Side-chain changes in a minibinder against restriction endonuclease subunit R

The target is restriction endonuclease subunit R from a Bacteroidota bacterium, possibly a single domain of it.

Target sequence: MFDALNFPSYSFQIQEADRKKMIFDVVRKKFVILTPEEWVRQHVLHHLIYDKAYSASLLAVETGIKFQGMIRRCDIVAYKNNEPYLLVECKAPHILLSPEVVAQIARYQSVLKVPYLFISNGIRHLCLKRNETGRIEMCEEIPHFL

Starting binder sequence: MSEEEKEEREEVKEFYISFAFWFYRYFSKDPDYEAVGIEIGDDYVRVYLREKGKNEVFTFDFDEQ

Predicted starting complex, target first:
């Protein structure tokens, strides 16, 4: 059993196959291997869908986004108005969101002009937005989809 | 380079500069780190951090990839 995370409680479908725990991914509609990072990812997906009103059909998991002829791999992308709206990067709970980790994620994501970035190891969460003057600031929570 | 490409590169530059300043401010308030300085170059921004109680300074570069 994986540790409790700093999220609301959700109902997950967990089963065992070939001596490995599997968790149902509500976006990809299939069971995937339950790793510590996958535990975080599934919590973020449930949070988006059930607490923030994002539609599963507008979420993509472990996908690529093209920018300037290059493909950038993202853990979760939420789309709004046919554009990437929120990028999520998930880390396993034991990985601290240290300056090195945050800087690596920021450098990777800096070329994607997306309004919101959410970084989580399931215990600590960083939500960043690009405000009206183009400046990066923290927000208290992931924006409700509305 | 086209006008569209120049505008996109300037937008990316504005983004990583803004992110670097946020990064500097955020970790300057962290209980375990101190922000030592920030350097703005032609094609990068460099943030200098140190762990509190230690002498080693770490650098973090923000640029377009």
């Amino acid at each position: 059993m994986f540790d409790a995370l700093n999220f609301p409680s959700y109902s997950f479908q967990i089963q065992e196959a070939d001596r490995k725990k599997m968790i149902f991914d509500v976006v990809r509609k299939k069971f995937v291997i339950l790793t510590p990072e996958e535990w975080v990812r599934q919590h973020v997906l449930h949070h988006l869908i059930y607490d923030k009103a994002y539609s599963a059909s507008l979420l993509a998991v472990e996908t690529g986004i093209k920018f300037q002829g290059m493909i950038r791999r993202c853990d979760i992308v939420a789309y709004k108005n046919n554009e990437p709206y929120l990028l999520v990067e998930c880390k396993a709970p034991h990985i601290l969101l240290s300056p090195e980790v945050v800087a690596q994620i920021a450098r990777y994501q800096s070329v994607l002009k997306v309004p919101y970035l959410f970084i989580s190891n399931g215990i600590r969460h960083l939500c960043l937005k690009r405000n009206e003057t183009g400046r990066i600031e923290m927000c208290e929570e992931i924006p409700h989809f509305l | 380079m086209s006008e569209e490409e120049k505008e996109e590169r300037e937008e990316v530059k504005e983004f990583y500069i803004s992110f670097a300043f946020w990064f500097y401010r955020y970790f300057s308030k962290d209980p375990d780190y101190e922000a030592v300085g920030i350097e703005i170059g032609d094609d990068y921004v460099r943030v200098y951090l140190r762990e509190k109680g230690k002498n080693e300074v770490f650098t973090f570069d923000f640029d377009e990839q």

All structures and binding effects are computed predictions, not measurements.

1. The first candidate carries p.Phe27Leu in the binder's helix, where Phe27 rests against target Ser98, Pro99 and Val102. Engineered into the starting design, the change is predicted to loosen binding sharply, and it is dropped. No reliable bound arrangement emerges. Leucine remains hydrophobic but presumably offers too little flat surface for the patch around target Pro99.

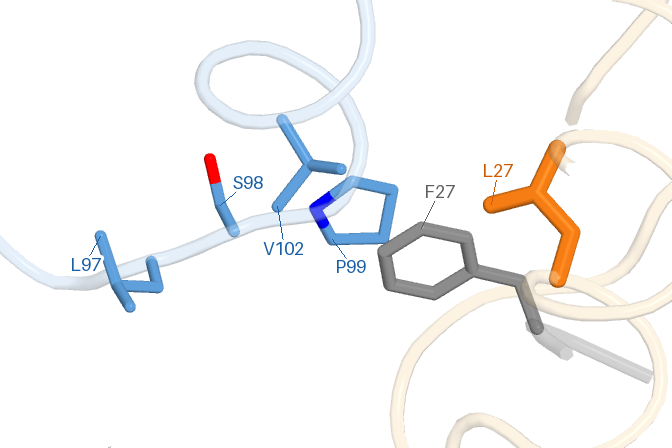
Close-up of p.Phe27Leu with target Ser98, Pro99 and Val102, showing the old side chain in gray, the new one in orange and target residues in blue. The close-ups each come from a single predicted structure, whose polar contacts are dashed; the text follows the consensus of the predictions, so the two can differ.

2. The paired change p.Trp22Tyr/p.Tyr26His also falls in the helix. Trp22 contacts target Val102, Leu128, Ile136 and Met138, while Tyr26 contacts target Leu126 and Met138. With both changes, the modelled binder holds the target less firmly, so the starting design remains the current lead. Tyr22 no longer reaches Val102, and His26 loses Met138. Smaller, more polar rings probably cover this hydrophobic surface less well, although their separate effects are unknown.

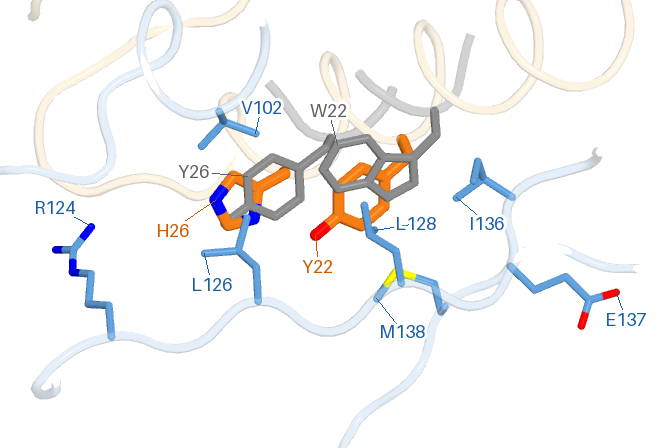
Close-up of p.Trp22Tyr/p.Tyr26His with target Val102, Leu126, Leu128, Ile136 and Met138.

3. The change p.Phe27Trp replaces the ring that meets target Ser98, Pro99 and Val102. This helix substitution strengthens predicted binding, and the candidate becomes the current lead. Trp27 keeps the same partners. Aromatic faces stack well on proline, and the broader indole likely covers this patch more fully.

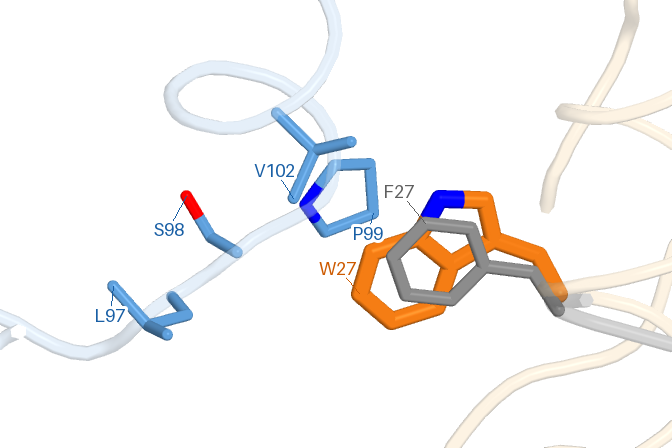
Close-up of p.Phe27Trp with target Ser98, Pro99 and Val102.

4. The change p.Val12Leu enlarges a helix residue that has no persistent target contact in the current lead. The modelled interface is less stable afterwards, and Val12 stays. Leu12 also finds no lasting partner, while binder Asp61 gains a backbone hydrogen bond to target Arg107. The contacts do not explain the decline.

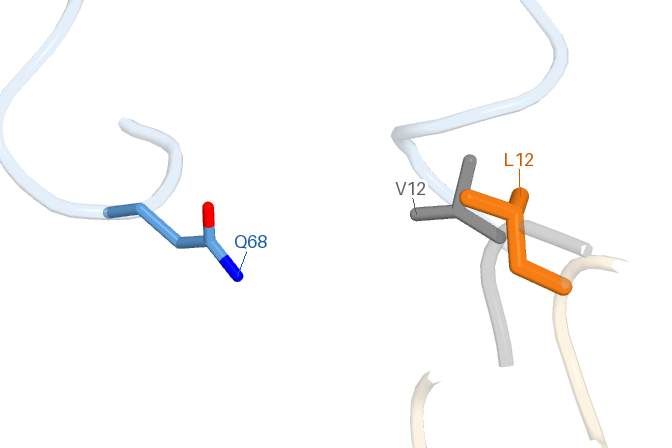
Close-up of p.Val12Leu with target Gln68.

5. In p.Trp22Leu, the residue replaced lies against target Val102, Leu126, Leu128, Ile136 and Met138. Predicted affinity is far down, and the change is discarded. Leu22 retains Leu128, Ile136 and Met138 and picks up target Glu137, but loses Val102 and Leu126. Leucine appears too small to bridge the target's helix and strands, and a new salt bridge from binder Asp30 to target Arg124 does not compensate.

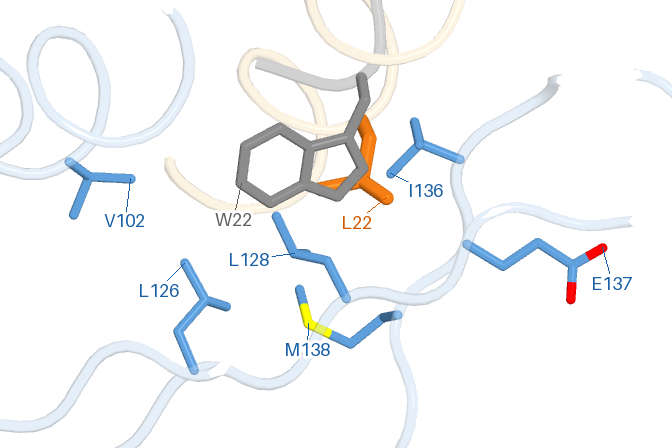
Close-up of p.Trp22Leu with target Val102, Leu126, Leu128, Ile136 and Met138.

6. The candidate p.Trp22Leu/p.Gly37Lys alters the same bridging tryptophan and a glycine in the binder's first strand that has no regular target contact. Introduced into the current lead, the pair is predicted to loosen binding and is not kept. Leu22 again misses target Val102 and Leu126, the likely cost. Lys37 has no stable target partner, so its contacts do not explain why the decline is milder than with Leu22 alone.

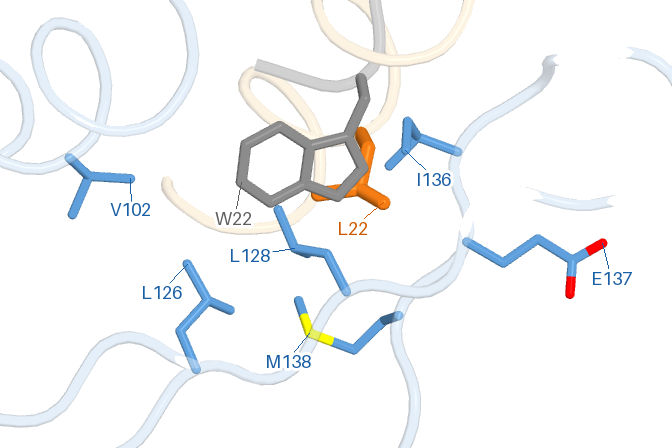
Close-up of p.Trp22Leu with target Val102, Leu128, Ile136, Glu137 and Met138.

7. In p.Glu8Leu/p.Trp22Leu, helix residue Glu8, which does not consistently touch the target, is replaced along with the tryptophan spanning target Val102 and the strands. With these changes, the binder is expected to hold the target far less firmly, and the current lead stands. The complex cannot be modelled with confidence. Leu22 alone is already costly, so the role of Leu8 is unclear.

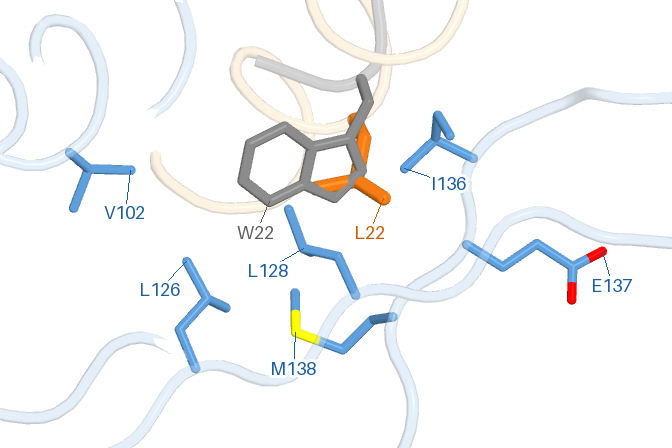
Close-up of p.Trp22Leu with target Val102, Leu126, Leu128 and Ile136.

8. The change p.Ser18Ile replaces a helix serine that hydrogen-bonds to the backbone of target Ile136. This polar-to-hydrophobic substitution weakens predicted binding, and Ser18 is retained. Ile18 lies against target Gly134, Arg135 and Ile136, but the hydrogen bond is gone. The exposed backbone of this strand seems better served by a small hydroxyl group than by extra bulk.

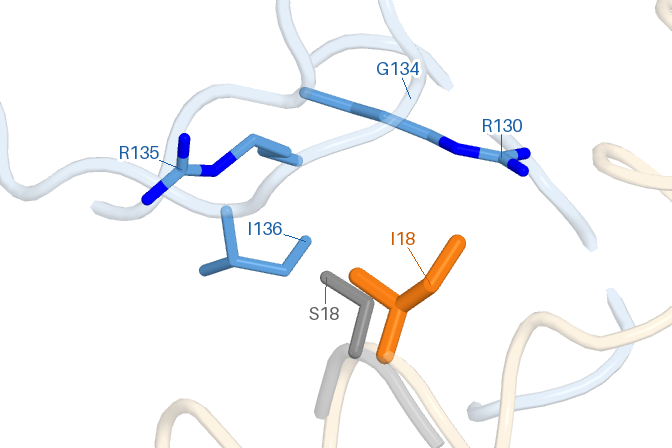
Close-up of p.Ser18Ile with target Gly134, Arg135 and Ile136.

9. The candidate p.Phe21Tyr/p.Phe23Met alters two helix residues. Phe21 has no sustained target contact, whereas Phe23 meets target Pro99, Val102 and Ala103. The modelled interface is more stable afterwards, and both changes join Trp27 in the current lead. Tyr21 remains uninvolved, Met23 touches only Pro99, and the binder shifts on the target. Binder Phe15 gains a backbone hydrogen bond with target Gly134, and binder Tyr16 contacts target Arg107 and hydrogen-bonds to target Ser110, while binder Phe60 and Phe62 give up contacts. Flexible methionine may permit a better seating, but neither change is tested alone.

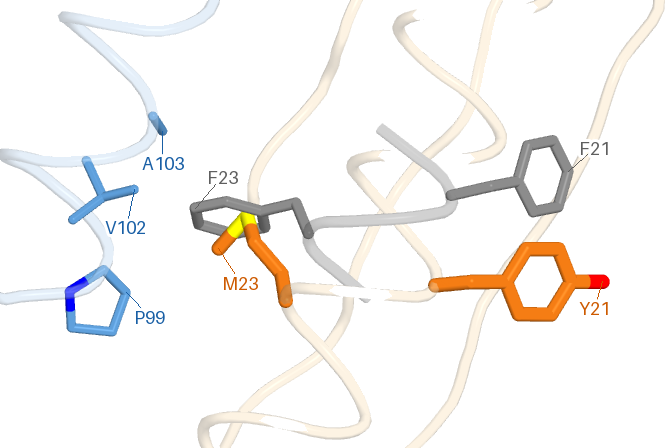
Close-up of p.Phe21Tyr/p.Phe23Met with target Pro99, Val102 and Ala103.

10. The pair p.Phe15Met/p.Phe58His spans the helix and third strand. Phe15 contacts target Ala106, Ser110, Arg130 and Ile136, besides its backbone bond to Gly134, and Phe58 covers target Pro99 and Glu100. Predicted affinity drops steeply, and neither change is adopted. Met15 keeps only Ser110 and Arg130, and His58 disengages. The binder shifts, and its Tyr16 loses target Arg107 and Ser110. Loss of either phenyl ring could be responsible.

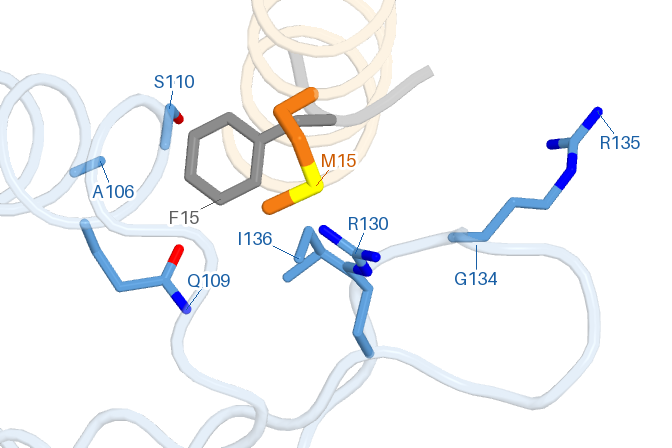
Close-up of p.Phe15Met with target Ala106, Ser110, Arg130, Gly134 and Ile136.

11. The change p.Trp22Leu is now made alongside Tyr21 and Met23, with Trp22 still contacting target Val102, Leu126, Leu128, Ile136 and Met138. Engineered into the current lead, it is predicted to loosen binding greatly and is rejected. No dependable binding mode is found, suggesting that the reseated binder still relies on the large indole.

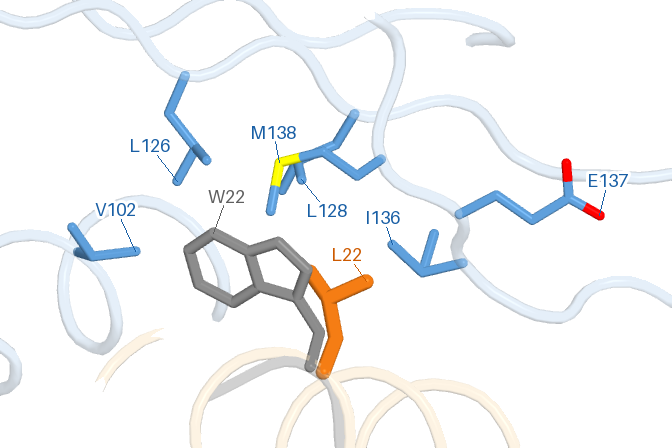
Close-up of p.Trp22Leu with target Val102, Leu126, Leu128, Ile136 and Met138.

12. In p.Trp27Tyr, a different aromatic replaces the indole on target Ser98, Pro99 and Val102. With this change, the modelled binder holds the target much less firmly, so Trp27 stays. Tyr27 hydrogen-bonds to the backbone of target Leu97 and Ser98 and keeps Pro99, but loses Val102. Binder Phe15 also loses its bond to target Gly134. Together with the leucine and phenylalanine results, this suggests that broad nonpolar coverage matters more here than added hydrogen bonds.

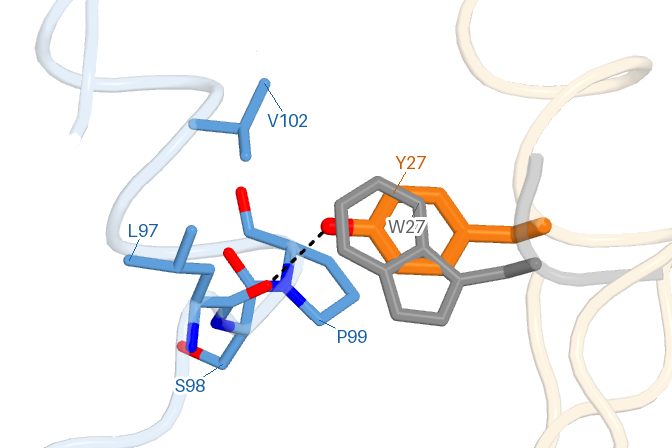
Close-up of p.Trp27Tyr with target Leu97, Ser98, Pro99 and Val102.

13. The change p.Phe60Val removes a third-strand ring that lies on target Ala103 and Arg107. This smaller side chain markedly weakens predicted binding and is not carried forward. Val60 touches target Pro99 and Ala103 but not Arg107, whose backbone hydrogen-bond partner in the binder switches from Thr59 to Asp61. Binder Phe15 loses its bond to target Gly134. An aromatic ring probably suits the long arginine side chain and helps position the strand.

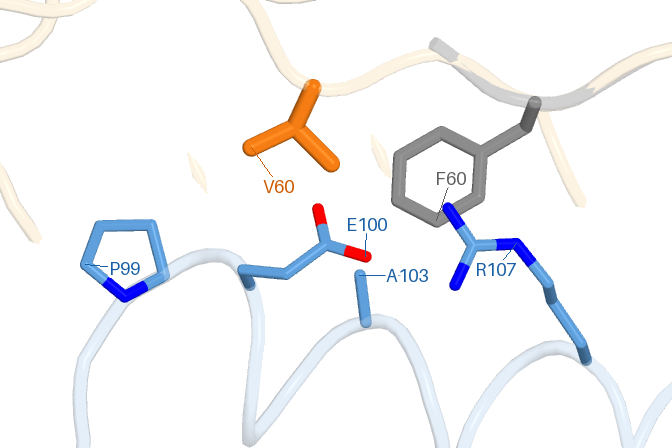
Close-up of p.Phe60Val, with the old binder laid onto the new pose, showing target Pro99, Ala103 and Arg107.

14. The change p.Phe58Tyr adds a hydroxyl group to the strand residue covering target Pro99 and Glu100. The modelled interface is about as stable as before, and the current lead keeps Phe58. Tyr58 has the same partners, suggesting that the ring supplies the contact and the hydroxyl adds little.

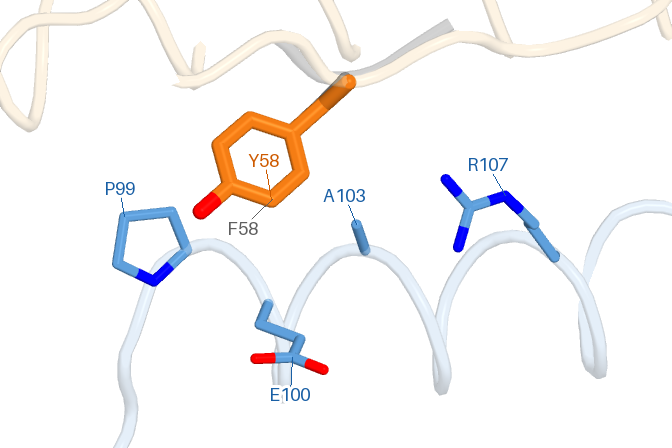
Close-up of p.Phe58Tyr with target Pro99 and Glu100.

15. The candidate p.Glu14Asp/p.Ser18Ala shortens two helix side chains. Glu14 touches target Gly134, while Ser18 contacts target Arg135 and Ile136 and hydrogen-bonds to the Ile136 backbone. Computed affinity is far down, and the pair is set aside. No trustworthy complex results. Losing the serine hydroxyl would fit candidate 8, but aspartate's shorter reach and lower helix propensity may also contribute.

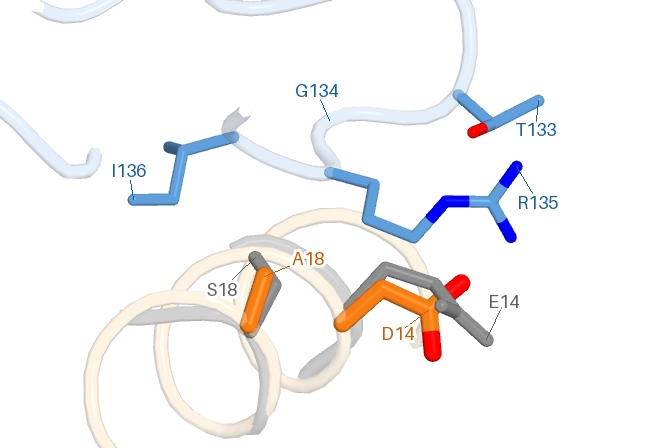
Close-up of p.Glu14Asp/p.Ser18Ala, with the variant laid onto the earlier design's pose, showing target Gly134, Arg135 and Ile136.

16. In p.Phe15Ile/p.Thr59Leu, the helix ring contacting target Ala106, Ser110, Arg130 and Ile136 is replaced together with a third-strand residue whose backbone hydrogen-bonds to target Arg107. Built into the current lead, the pair is predicted to loosen binding substantially and is dropped. Ile15 touches target Ser110, Lys113 and Arg130, but loses Ala106, Ile136 and the backbone bond to Gly134. Leu59 has no lasting contact, and binder Arg25 comes near the like-charged target Arg135. Any of these effects may contribute.

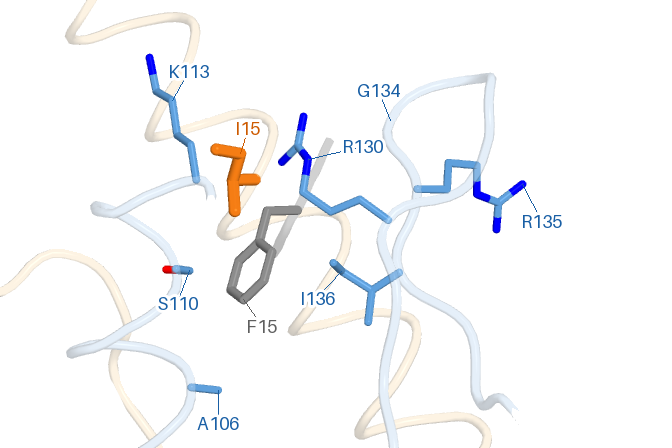
Close-up of p.Phe15Ile with target Ala106, Ser110, Lys113, Arg130 and Ile136.

17. The single change p.Phe15Asn puts a small amide in place of the ring among target Ala106, Ser110, Arg130 and Ile136. With it, the binder is expected to hold the target far less firmly, and Phe15 stays. Asn15 hydrogen-bonds to Arg130 and the Ser110 backbone but, like methionine and isoleucine, misses Ala106 and Ile136. Binder Tyr16 also loses target Arg107 and Ser110. Polar bonds apparently cannot replace the ring's hydrophobic reach.

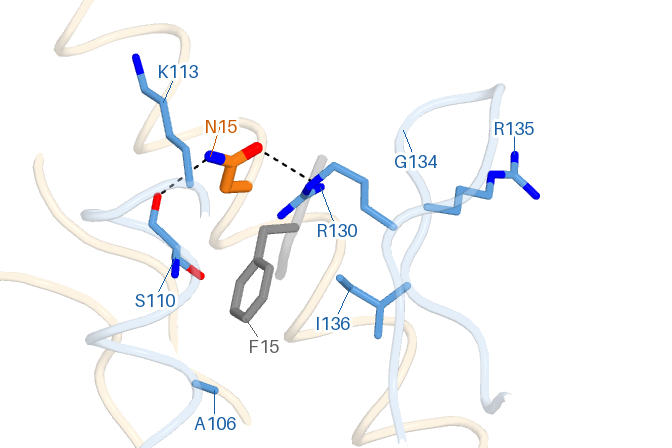
Close-up of p.Phe15Asn with target Ala106, Ser110, Arg130 and Ile136.

18. The change p.Glu56Leu removes a charge from a third-strand position with no consistent target contact. This substitution strengthens predicted binding, and the candidate becomes the current lead. Leu56 only grazes target Glu100. Binder Met23 gains target Ala103, binder Phe15 trades target Ala106 and Ser110 for Val111 and Leu112, and the salt bridge from binder Glu11 to target Lys113 is lost. Relief of repulsion near Glu100 is a possible reason, though the contacts do not establish it.

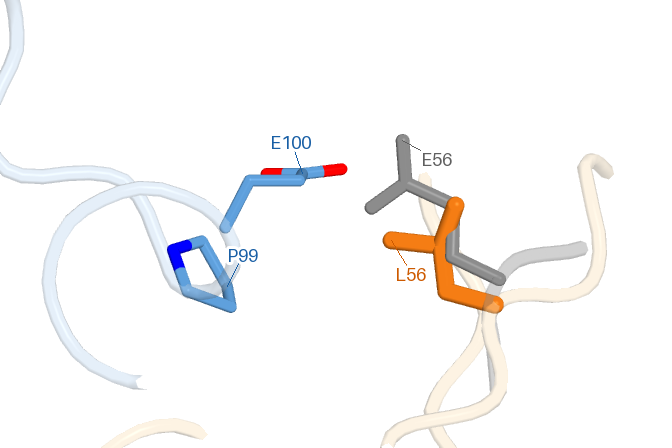
Close-up of p.Glu56Leu with target Pro99 and Glu100.

The best design overall carries p.Phe21Tyr/p.Phe23Met/p.Phe27Trp/p.Glu56Leu. It is predicted to bind far better than the starting design, with a confidently modelled interface.

Final binder sequence: MSEEEKEEREEVKEFYISFAYWMYRYWSKDPDYEAVGIEIGDDYVRVYLREKGKNLVFTFDFDEQ

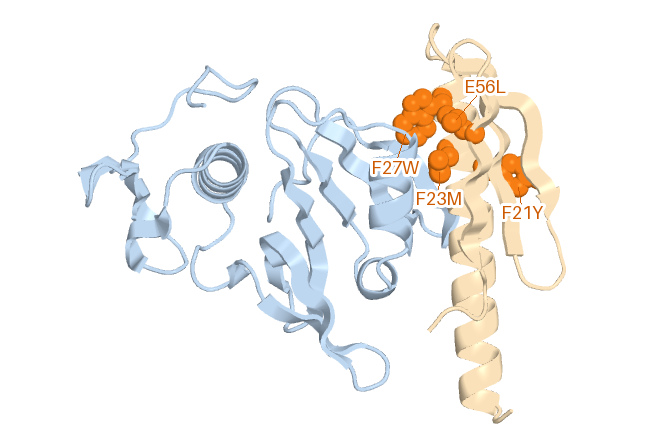
The whole final complex, with the target in pale blue, the binder in pale orange and side chains that differ from the start as orange spheres.

For this target, the predictions favor a binder helix that lays large aromatic side chains across a mostly hydrophobic surface. Binder Trp22 bridges target Val102 to Leu128, Ile136 and Met138, flanked by binder Phe19 and Tyr26. Binder Trp27 covers target Ser98, Pro99 and Val102, and binder Phe15 reaches target Val111, Leu112, Arg130 and Ile136. Position 18 favors serine, which hydrogen-bonds to the target Ile136 backbone. Methionine is accommodated at position 23, tested only together with Tyr21.

On the binder's third strand, the predictions favor phenylalanine at position 60 against target Ala103 and Arg107, phenylalanine or tyrosine at 58 over target Pro99 and Glu100, and leucine over glutamate at 56. They argue against shrinking the rings at positions 15, 22, 27 and 60, even in exchange for new hydrogen bonds, and against trading the Ser18 hydroxyl for hydrophobic bulk.